Q: The target is the flagellar protein FliT from Betaproteobacteria: MNSFEIITIYEAILATTGQMLKAVQSADWENLIVLERECGRLTKILIINDESKMLSGELRQRKVEIIRQILADDAEIRTLTQPWMVQLQNILSNTVTNVGYFRHRTRQ

The starting binder is a nanobody: EVQLVESGGGLVQAGESLRLSCAASGSISSALLVGWYRQPPGKQREGVAAISSLDSTKYAESVKGRFAISKANAKNTVYLQMNSLRPEDTAVYYCKVLEDLVDYWGQGTQVTVSS

Structure prediction before any mutation:
């Protein structure tokens, strides 16, 4: 895999994490699952092709900047998904003890 | 196995446009990366444009603003629109499909730009 392809894959991963962030923000969970899968496929190619291949100075700096942006998107996605997972877990618990949850809400 | 057939090459004058097509024998909707490469006379093959499975695009600096990659998944076809052609764009143009760990290449189509 040459330098053009390596950078193209990193840029595709960044575009994918940006789309994942938008999917989380709009509660599009089905699209999030698809995007996470594609992100995994792209990441796997980098791992298998031994990304330790040397990039030139400018391309190496571009790679580092892309990775920093990917990690920022990932952190934001994790922050936005944590509360809804807790809310979903509460809904599932309330489905089992449904009457208790609705009584609590109506008293407030 | 995916087979790729390029078309649309030819002889044109500088400043003119060409549209290259790459017809795939199977679905390309799930391909991780689809791209165009070129080999100028006496030079190594170089990347020109690529499009990901999620429609993210990348271009070589020498073609940004002049070339556009697109794909039509329903037709299993990838396009390269080449505008404002220059003599330096003269090359054999190759289509490439990356599907997970396997690369598929087309046979190439000649593009010749005369001044």
């Amino acid at each position: 895999m040459n330098s053009f392809e390596i950078i193209t894959i990193y840029e595709a991963i960044l575009a994918t994490t940006g789309q994942m962030l938008k999917a989380v923000q709009s509660a599009d969970w089905e699209n999030l699952i698809v995007l996470e899968r594609e992100c995994g496929r792209l990441t796997k190619i980098l791992i298998i092709n031994d990304e330790s291949k040397m990039l030139s100075g400018e391309l190496r700096q571009r790679k580092v900047e892309i990775i920093r942006q990917i990690l920022a998107d990932d952190a934001e996605i994790r922050t936005l998904t944590q509360p809804w997972m807790v809310q979903l877990q509460n809904i599932l618990s309330n489905t089992v003890t449904n009457v208790g949850y609705f009584r609590h809400r109506t008293r407030q | 196995e995916v087979q790729l057939v390029e078309s649309g090459g030819g002889l044109v004058q500088a400043g003119e446009s060409l549209r290259l097509s790459c017809a795939a024998s199977g679905s390309i909707s799930s391909a991780l990366l689809v791209g165009w490469y070129r080999q100028p006379p006496g030079k190594q093959r170089e990347g020109v444009a690529a499009i990901s499975s999620l429609d993210s695009t990348k271009y070589a600096e020498s073609v940004k603003g002049r070339f556009a990659i697109s794909k039509a998944n329903a037709k299993n076809t990838v396009y390269l629109q080449m505008n404002s052609l220059r003599p330096e764009d003269t090359a054999v143009y190759y289509c490439k499909v990356l599907e997970d760990l396997v690369d598929y290449w087309g046979q190439g189509t000649q593009v010749t730009v005369s001044s």

How does it sit?

A: It lies against the target's helices. Binder K58 and K96 form salt bridges with target E11 and E5, while binder S30 and D100 engage target R41. Binder L32 covers target R41, L42 and I45. Numbering is sequential along each chain, not an antibody scheme. All structures and outcomes here are computed, not measured.

Q: With that as the baseline, do binder substitutions S30Y and S52Y make the association less stable?

A: Yes, it is predicted to be far less stable. In CDR1, S30 makes a backbone hydrogen bond to target R41; in CDR2, S52 grazes target A12. The variant has no reliable placement, but tyrosine may be too large for position 52.

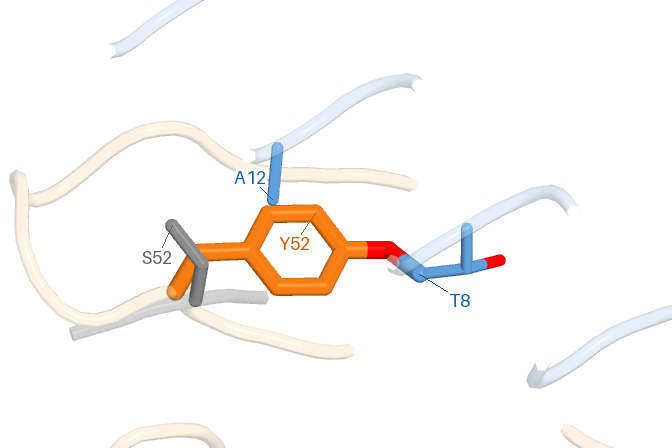
S52Y near target T8 and A12, with the old side chain gray, the new one orange and target residues blue. Each close-up shows one of several predicted models, with close polar atoms joined by dashes; the discussion ignores those that don't recur across predictions.

Q: With S52R and S53T instead, would the binder hold on more firmly?

A: No, far less firmly, by prediction. S53 hydrogen-bonds to target E38. Threonine keeps a hydroxyl but adds a branch, and arginine at 52 is much longer than serine. Crowding is plausible, though the new contacts are uncertain.

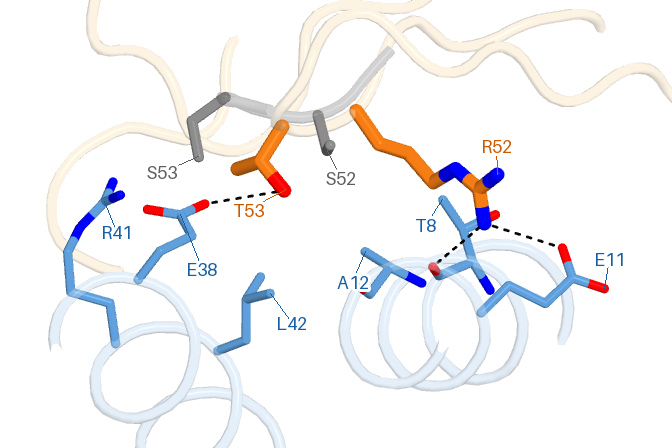
S52R and S53T near target A12, E38 and R41.

Q: Evaluate S56I with L101V: better binder, worse, or equivalent?

A: A worse predicted binder. S56 in CDR2 brushes target E11, A12 and A15, and L101 in CDR3 rests against target I48. The shorter valine might lose that reach, but without a dependable pose neither substitution can be singled out.

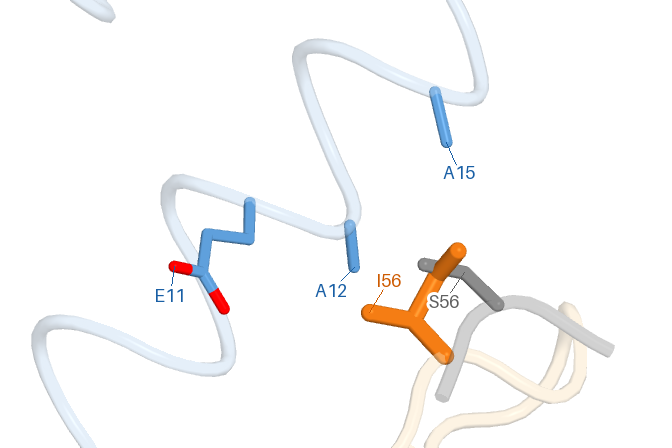
S56I near target E11, A12 and A15.

Q: Do L54S and K58M reduce affinity?

A: Yes, they reduce predicted affinity. In CDR2, L54 touches target T16, L35 and E38, while K58 lies along target F4, I7 and T8 and pairs with E11. The pose becomes uncertain, but serine offers less nonpolar surface and methionine cannot form a salt bridge.

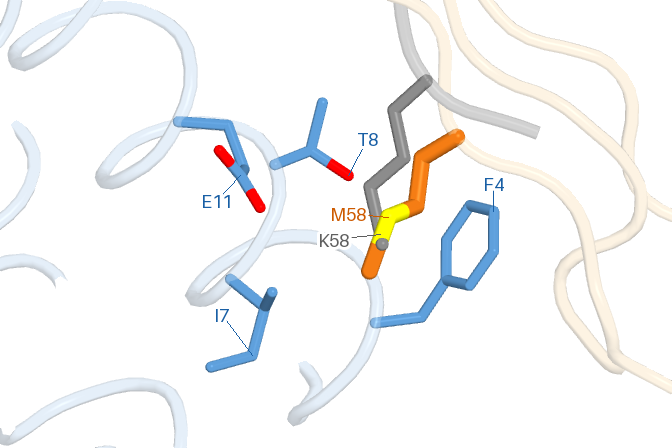
K58M near target F4, I7, T8 and E11.

Q: Do L32R and L33F, both in CDR1, destabilize the complex?

A: Yes, greatly, in the prediction, and no clear arrangement emerges. L33 originally contacts target T8. Arginine at 32 would bring positive charge beside target R41 and the nonpolar L42 and I45, a likely mismatch.

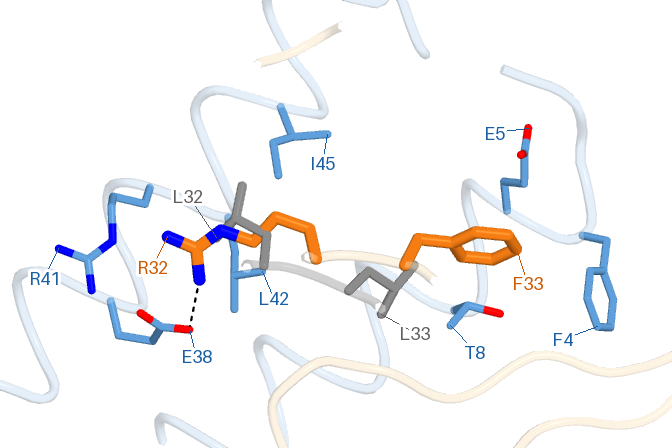
L32R and L33F near target T8, R41, L42 and I45.

Q: Would pairing L33F with L54Y give a firmer hold?

A: No, the expected hold is much weaker. Rigid rings replace the leucines touching target T8 and target T16, L35 and E38. L33F is common to this round and the previous one, but it never appears alone, and no trustworthy pose shows the cause.

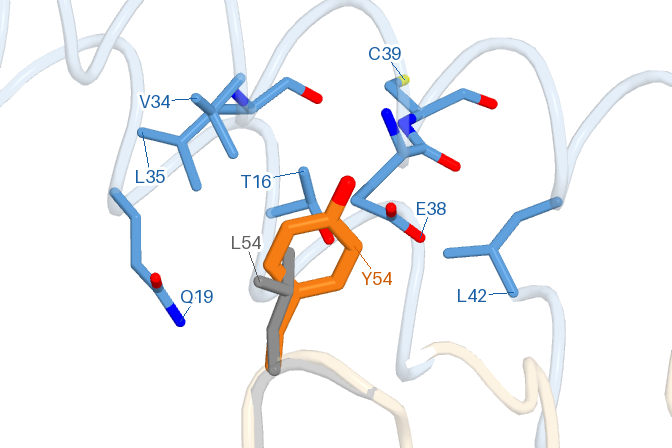
L54Y laid onto the earlier design's pose, near target T16, L35 and E38.

Q: How do S30W and D100E rate: better, worse, or equivalent?

A: About equivalent in predicted binding, so the baseline stays. W30 keeps the hydrogen bond to target R41, which uses the backbone and so needs no particular side chain. In CDR3, the longer E100 trades a salt bridge with target R41 for one with K44, apparently an even exchange.

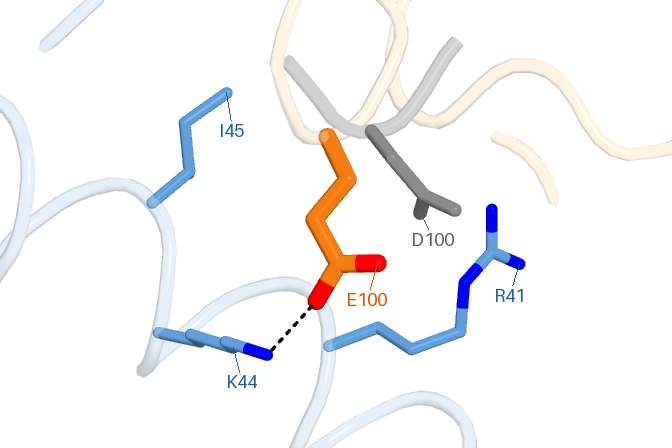
D100E near target R41 and K44.

Q: Do K58Y and K96H lower affinity?

A: Yes, predicted affinity falls sharply. These lysines pair with target E11 and E5 respectively. Tyrosine is neutral and histidine mostly so, which probably costs both salt bridges, although the variant cannot be placed with confidence.

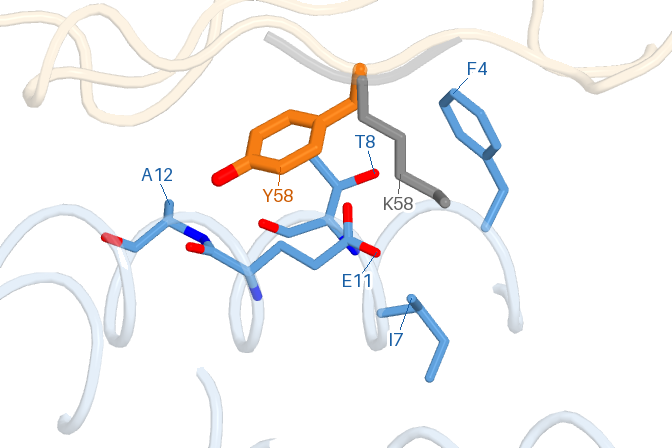
K58Y laid onto the earlier design's pose, near target F4, T8 and E11.

Q: Is the association less stable with S30N and L32F?

A: Yes, it is computed to be less stable. Asparagine could still offer its backbone to target R41, while a flat ring may fit target L42 and I45 less well than leucine. That is inference, as the pose is unresolved.

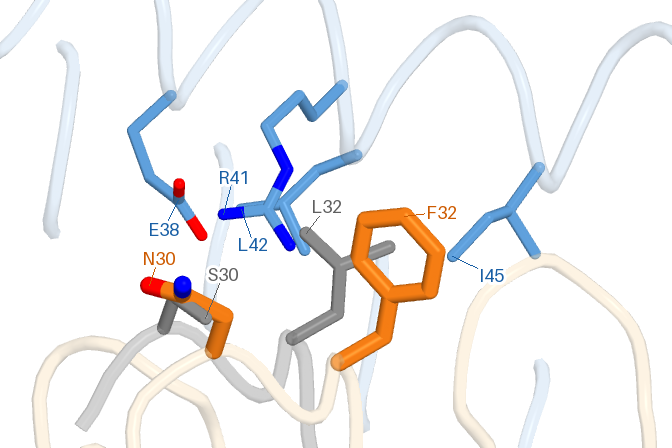
L32F and S30N near target R41, L42 and I45.

Q: Would K58Q and Y59W tighten the grip?

A: No, they are predicted to loosen it. Glutamine lacks the charge that K58 presents to target E11, and tryptophan enlarges a CDR2 residue that only skims target F4. The new contacts are unclear, but every neutral replacement at 58 so far accompanies a decline.

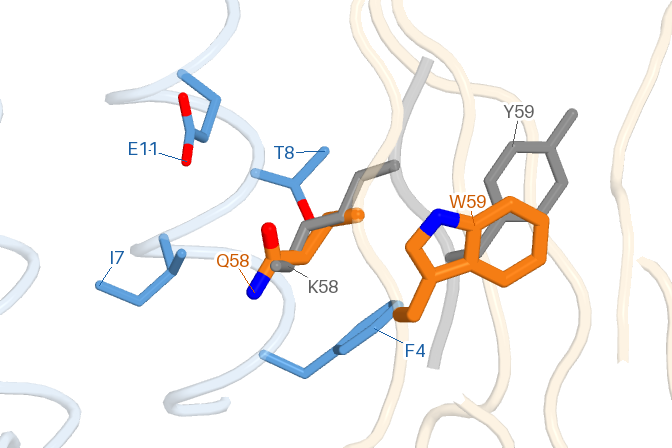
K58Q and Y59W near target F4 and E11.

Q: Evaluate L32I with S52A: better, worse, or equivalent?

A: A better predicted binder, and the new baseline. I32 keeps leucine's contacts with target R41, L42 and I45. A52 lightly touches target T8 as well as A12, and binder S53 now nestles against target E38. The fit may be snugger, though the credit belongs to the pair.

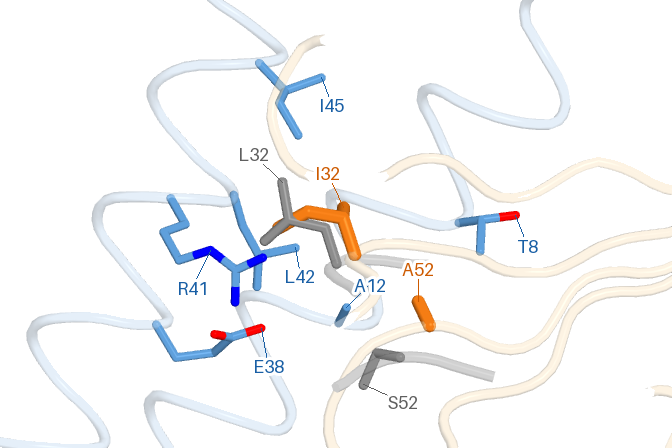
L32I and S52A near target T8, A12, L42 and I45.

Q: On that baseline, do A50W and T57V reduce affinity?

A: Yes, the predicted loss is large. In CDR2, A50 sits against target F4, whereas T57 has no steady target contact. Tryptophan may overfill the space a methyl group occupied, but there is no credible pose to confirm it.

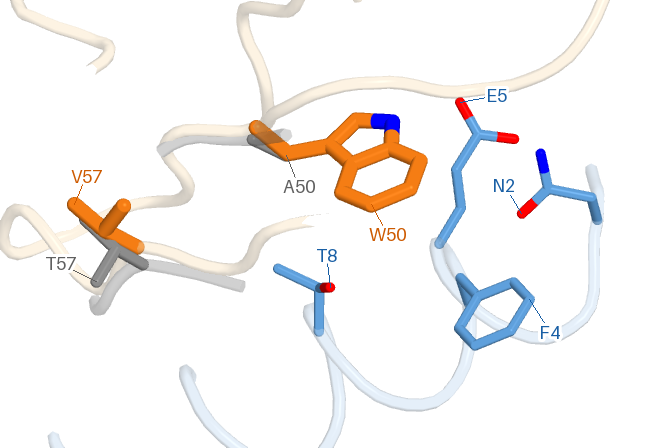
A50W and T57V near target F4, E5 and T8.

Q: Do L33Y and K58R make the association less stable?

A: No, it is predicted to become more stable, and both join the baseline. Where L33 meets only target T8, Y33 spreads across E5, T8 and I9. R58 preserves the salt bridge with target E11 and the contacts with F4, I7 and T8. The broader coverage may help, and it shows that a ring can fit at 33, though neither substitution is isolated.

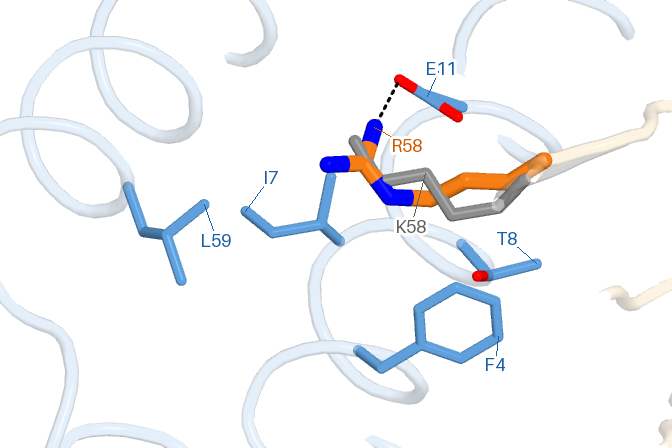
K58R near target F4, I7, T8 and E11.

Q: Would adding S30E and S53D make the binder hold more firmly?

A: No, much less firmly in the model. E30 retains the backbone bond to target R41. D53 still touches target L42, but replaces serine's hydrogen bond to target E38 with a nearby like charge, so repulsion is the likely problem. Binder L54 also loses contact with target A15.

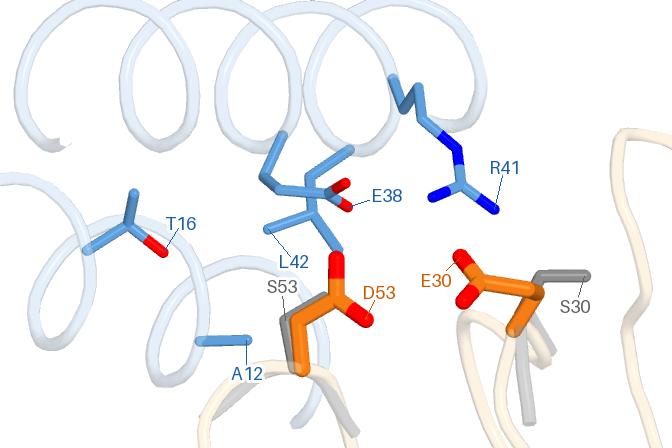
S53D and S30E near target E38, R41 and L42.

Q: Are S30N and S56V better, worse, or equivalent?

A: Better for predicted binding, so both are carried forward. N30 keeps the backbone bond to target R41. S56 by now rests on target A12, and V56 extends that contact to E11, although binder L54 lets go of target T16. Valine's compact nonpolar surface may suit this spot; the larger isoleucine came with L101V earlier, so the two cannot be compared cleanly.

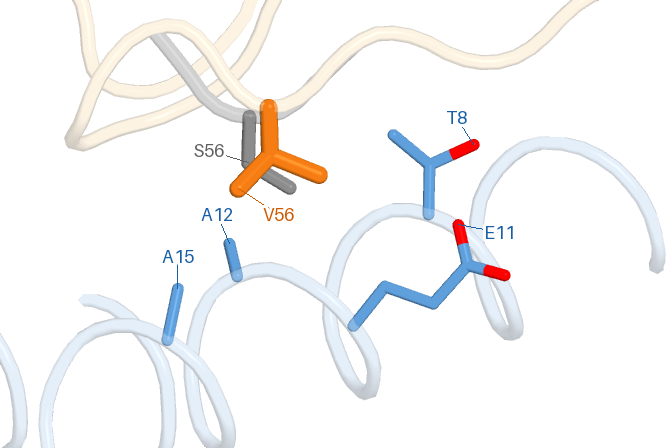
S56V near target E11, A12 and A15.

Q: Do A52P and L54I reduce affinity from there?

A: Yes, predicted affinity drops steeply. P52 presses more closely on target T8 and A12, and position 54 shifts from target A15 and Q19 to A12, A15 and T16. Binder R58 gains packing with target E11, but binder V56 loses it, and binder S53 no longer lies snugly against target E38 and L42. Proline's rigidity or isoleucine's branching may reshape CDR2.

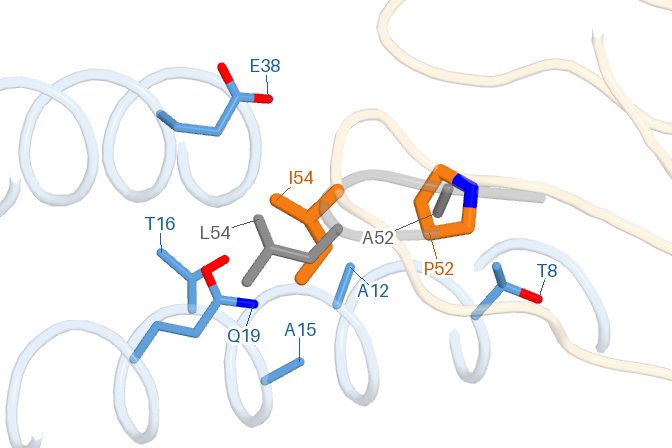
L54I and A52P near target T8, A12, A15 and T16.

Q: Do A52Q and L54I leave the association less stable?

A: Yes, far less stable by prediction, with no convincing pose. Glutamine may crowd target T8 and A12, which alanine only brushes. L54I could also contribute, since it alters the residue touching target A15 and Q19 in both this round and the previous one.

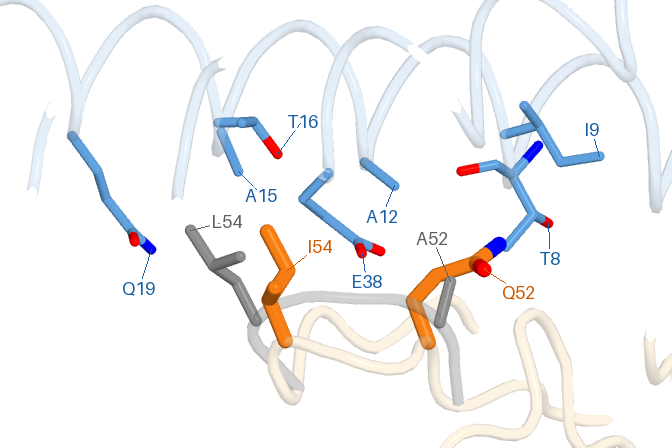
L54I and A52Q near target T8, A12, A15 and Q19.

Q: Which design is best overall?

A: The one carrying S30N, L32I, L33Y, S52A, S56V and K58R: EVQLVESGGGLVQAGESLRLSCAASGSISNAIYVGWYRQPPGKQREGVAAIASLDVTRYAESVKGRFAISKANAKNTVYLQMNSLRPEDTAVYYCKVLEDLVDYWGQGTQVTVSS

It is predicted to bind far better than the starting design, with moderate confidence in the interface.

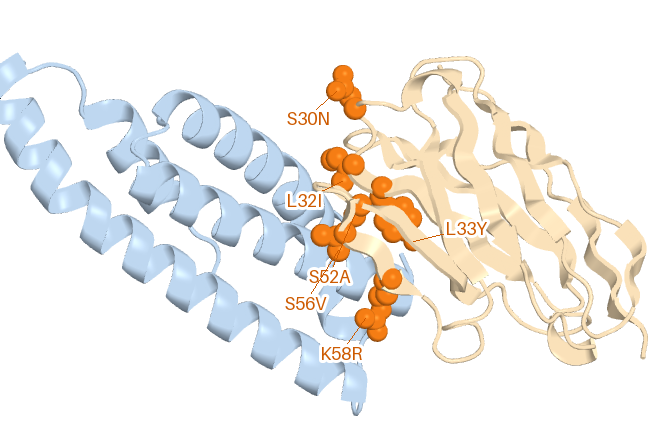
The final complex, with the target pale blue, the binder pale orange and side chains that differ from the start as orange spheres.

Q: What does this target want from a binder?

A: The predictions favor complementary charges around closely fitted side chains. Binder R58 and K96 supply positive charge to target E11 and E5, and framework Y37 also hydrogen-bonds to that E5. An acid at binder position 100 pairs with target R41 or K44, and binder S53 offers a neutral hydroxyl to target E38.

For packing, they favor aliphatic residues at binder positions 32, 98 and 101 against the target stretch from R41 to I48, tyrosine at binder 33 over target E5, T8 and I9, and binder L54 and V56 along the target helix from E11 to Q19. Binder positions 50 and 52 do best small, while 30 binds through its backbone and appears more tolerant.

They disfavor bulk at binder 50 or 52, an acid at 53, arginine or phenylalanine at 32, replacing L54, and removing the positive charge at 58 or 96. Because every substitution comes with a partner, each of these preferences remains an inference.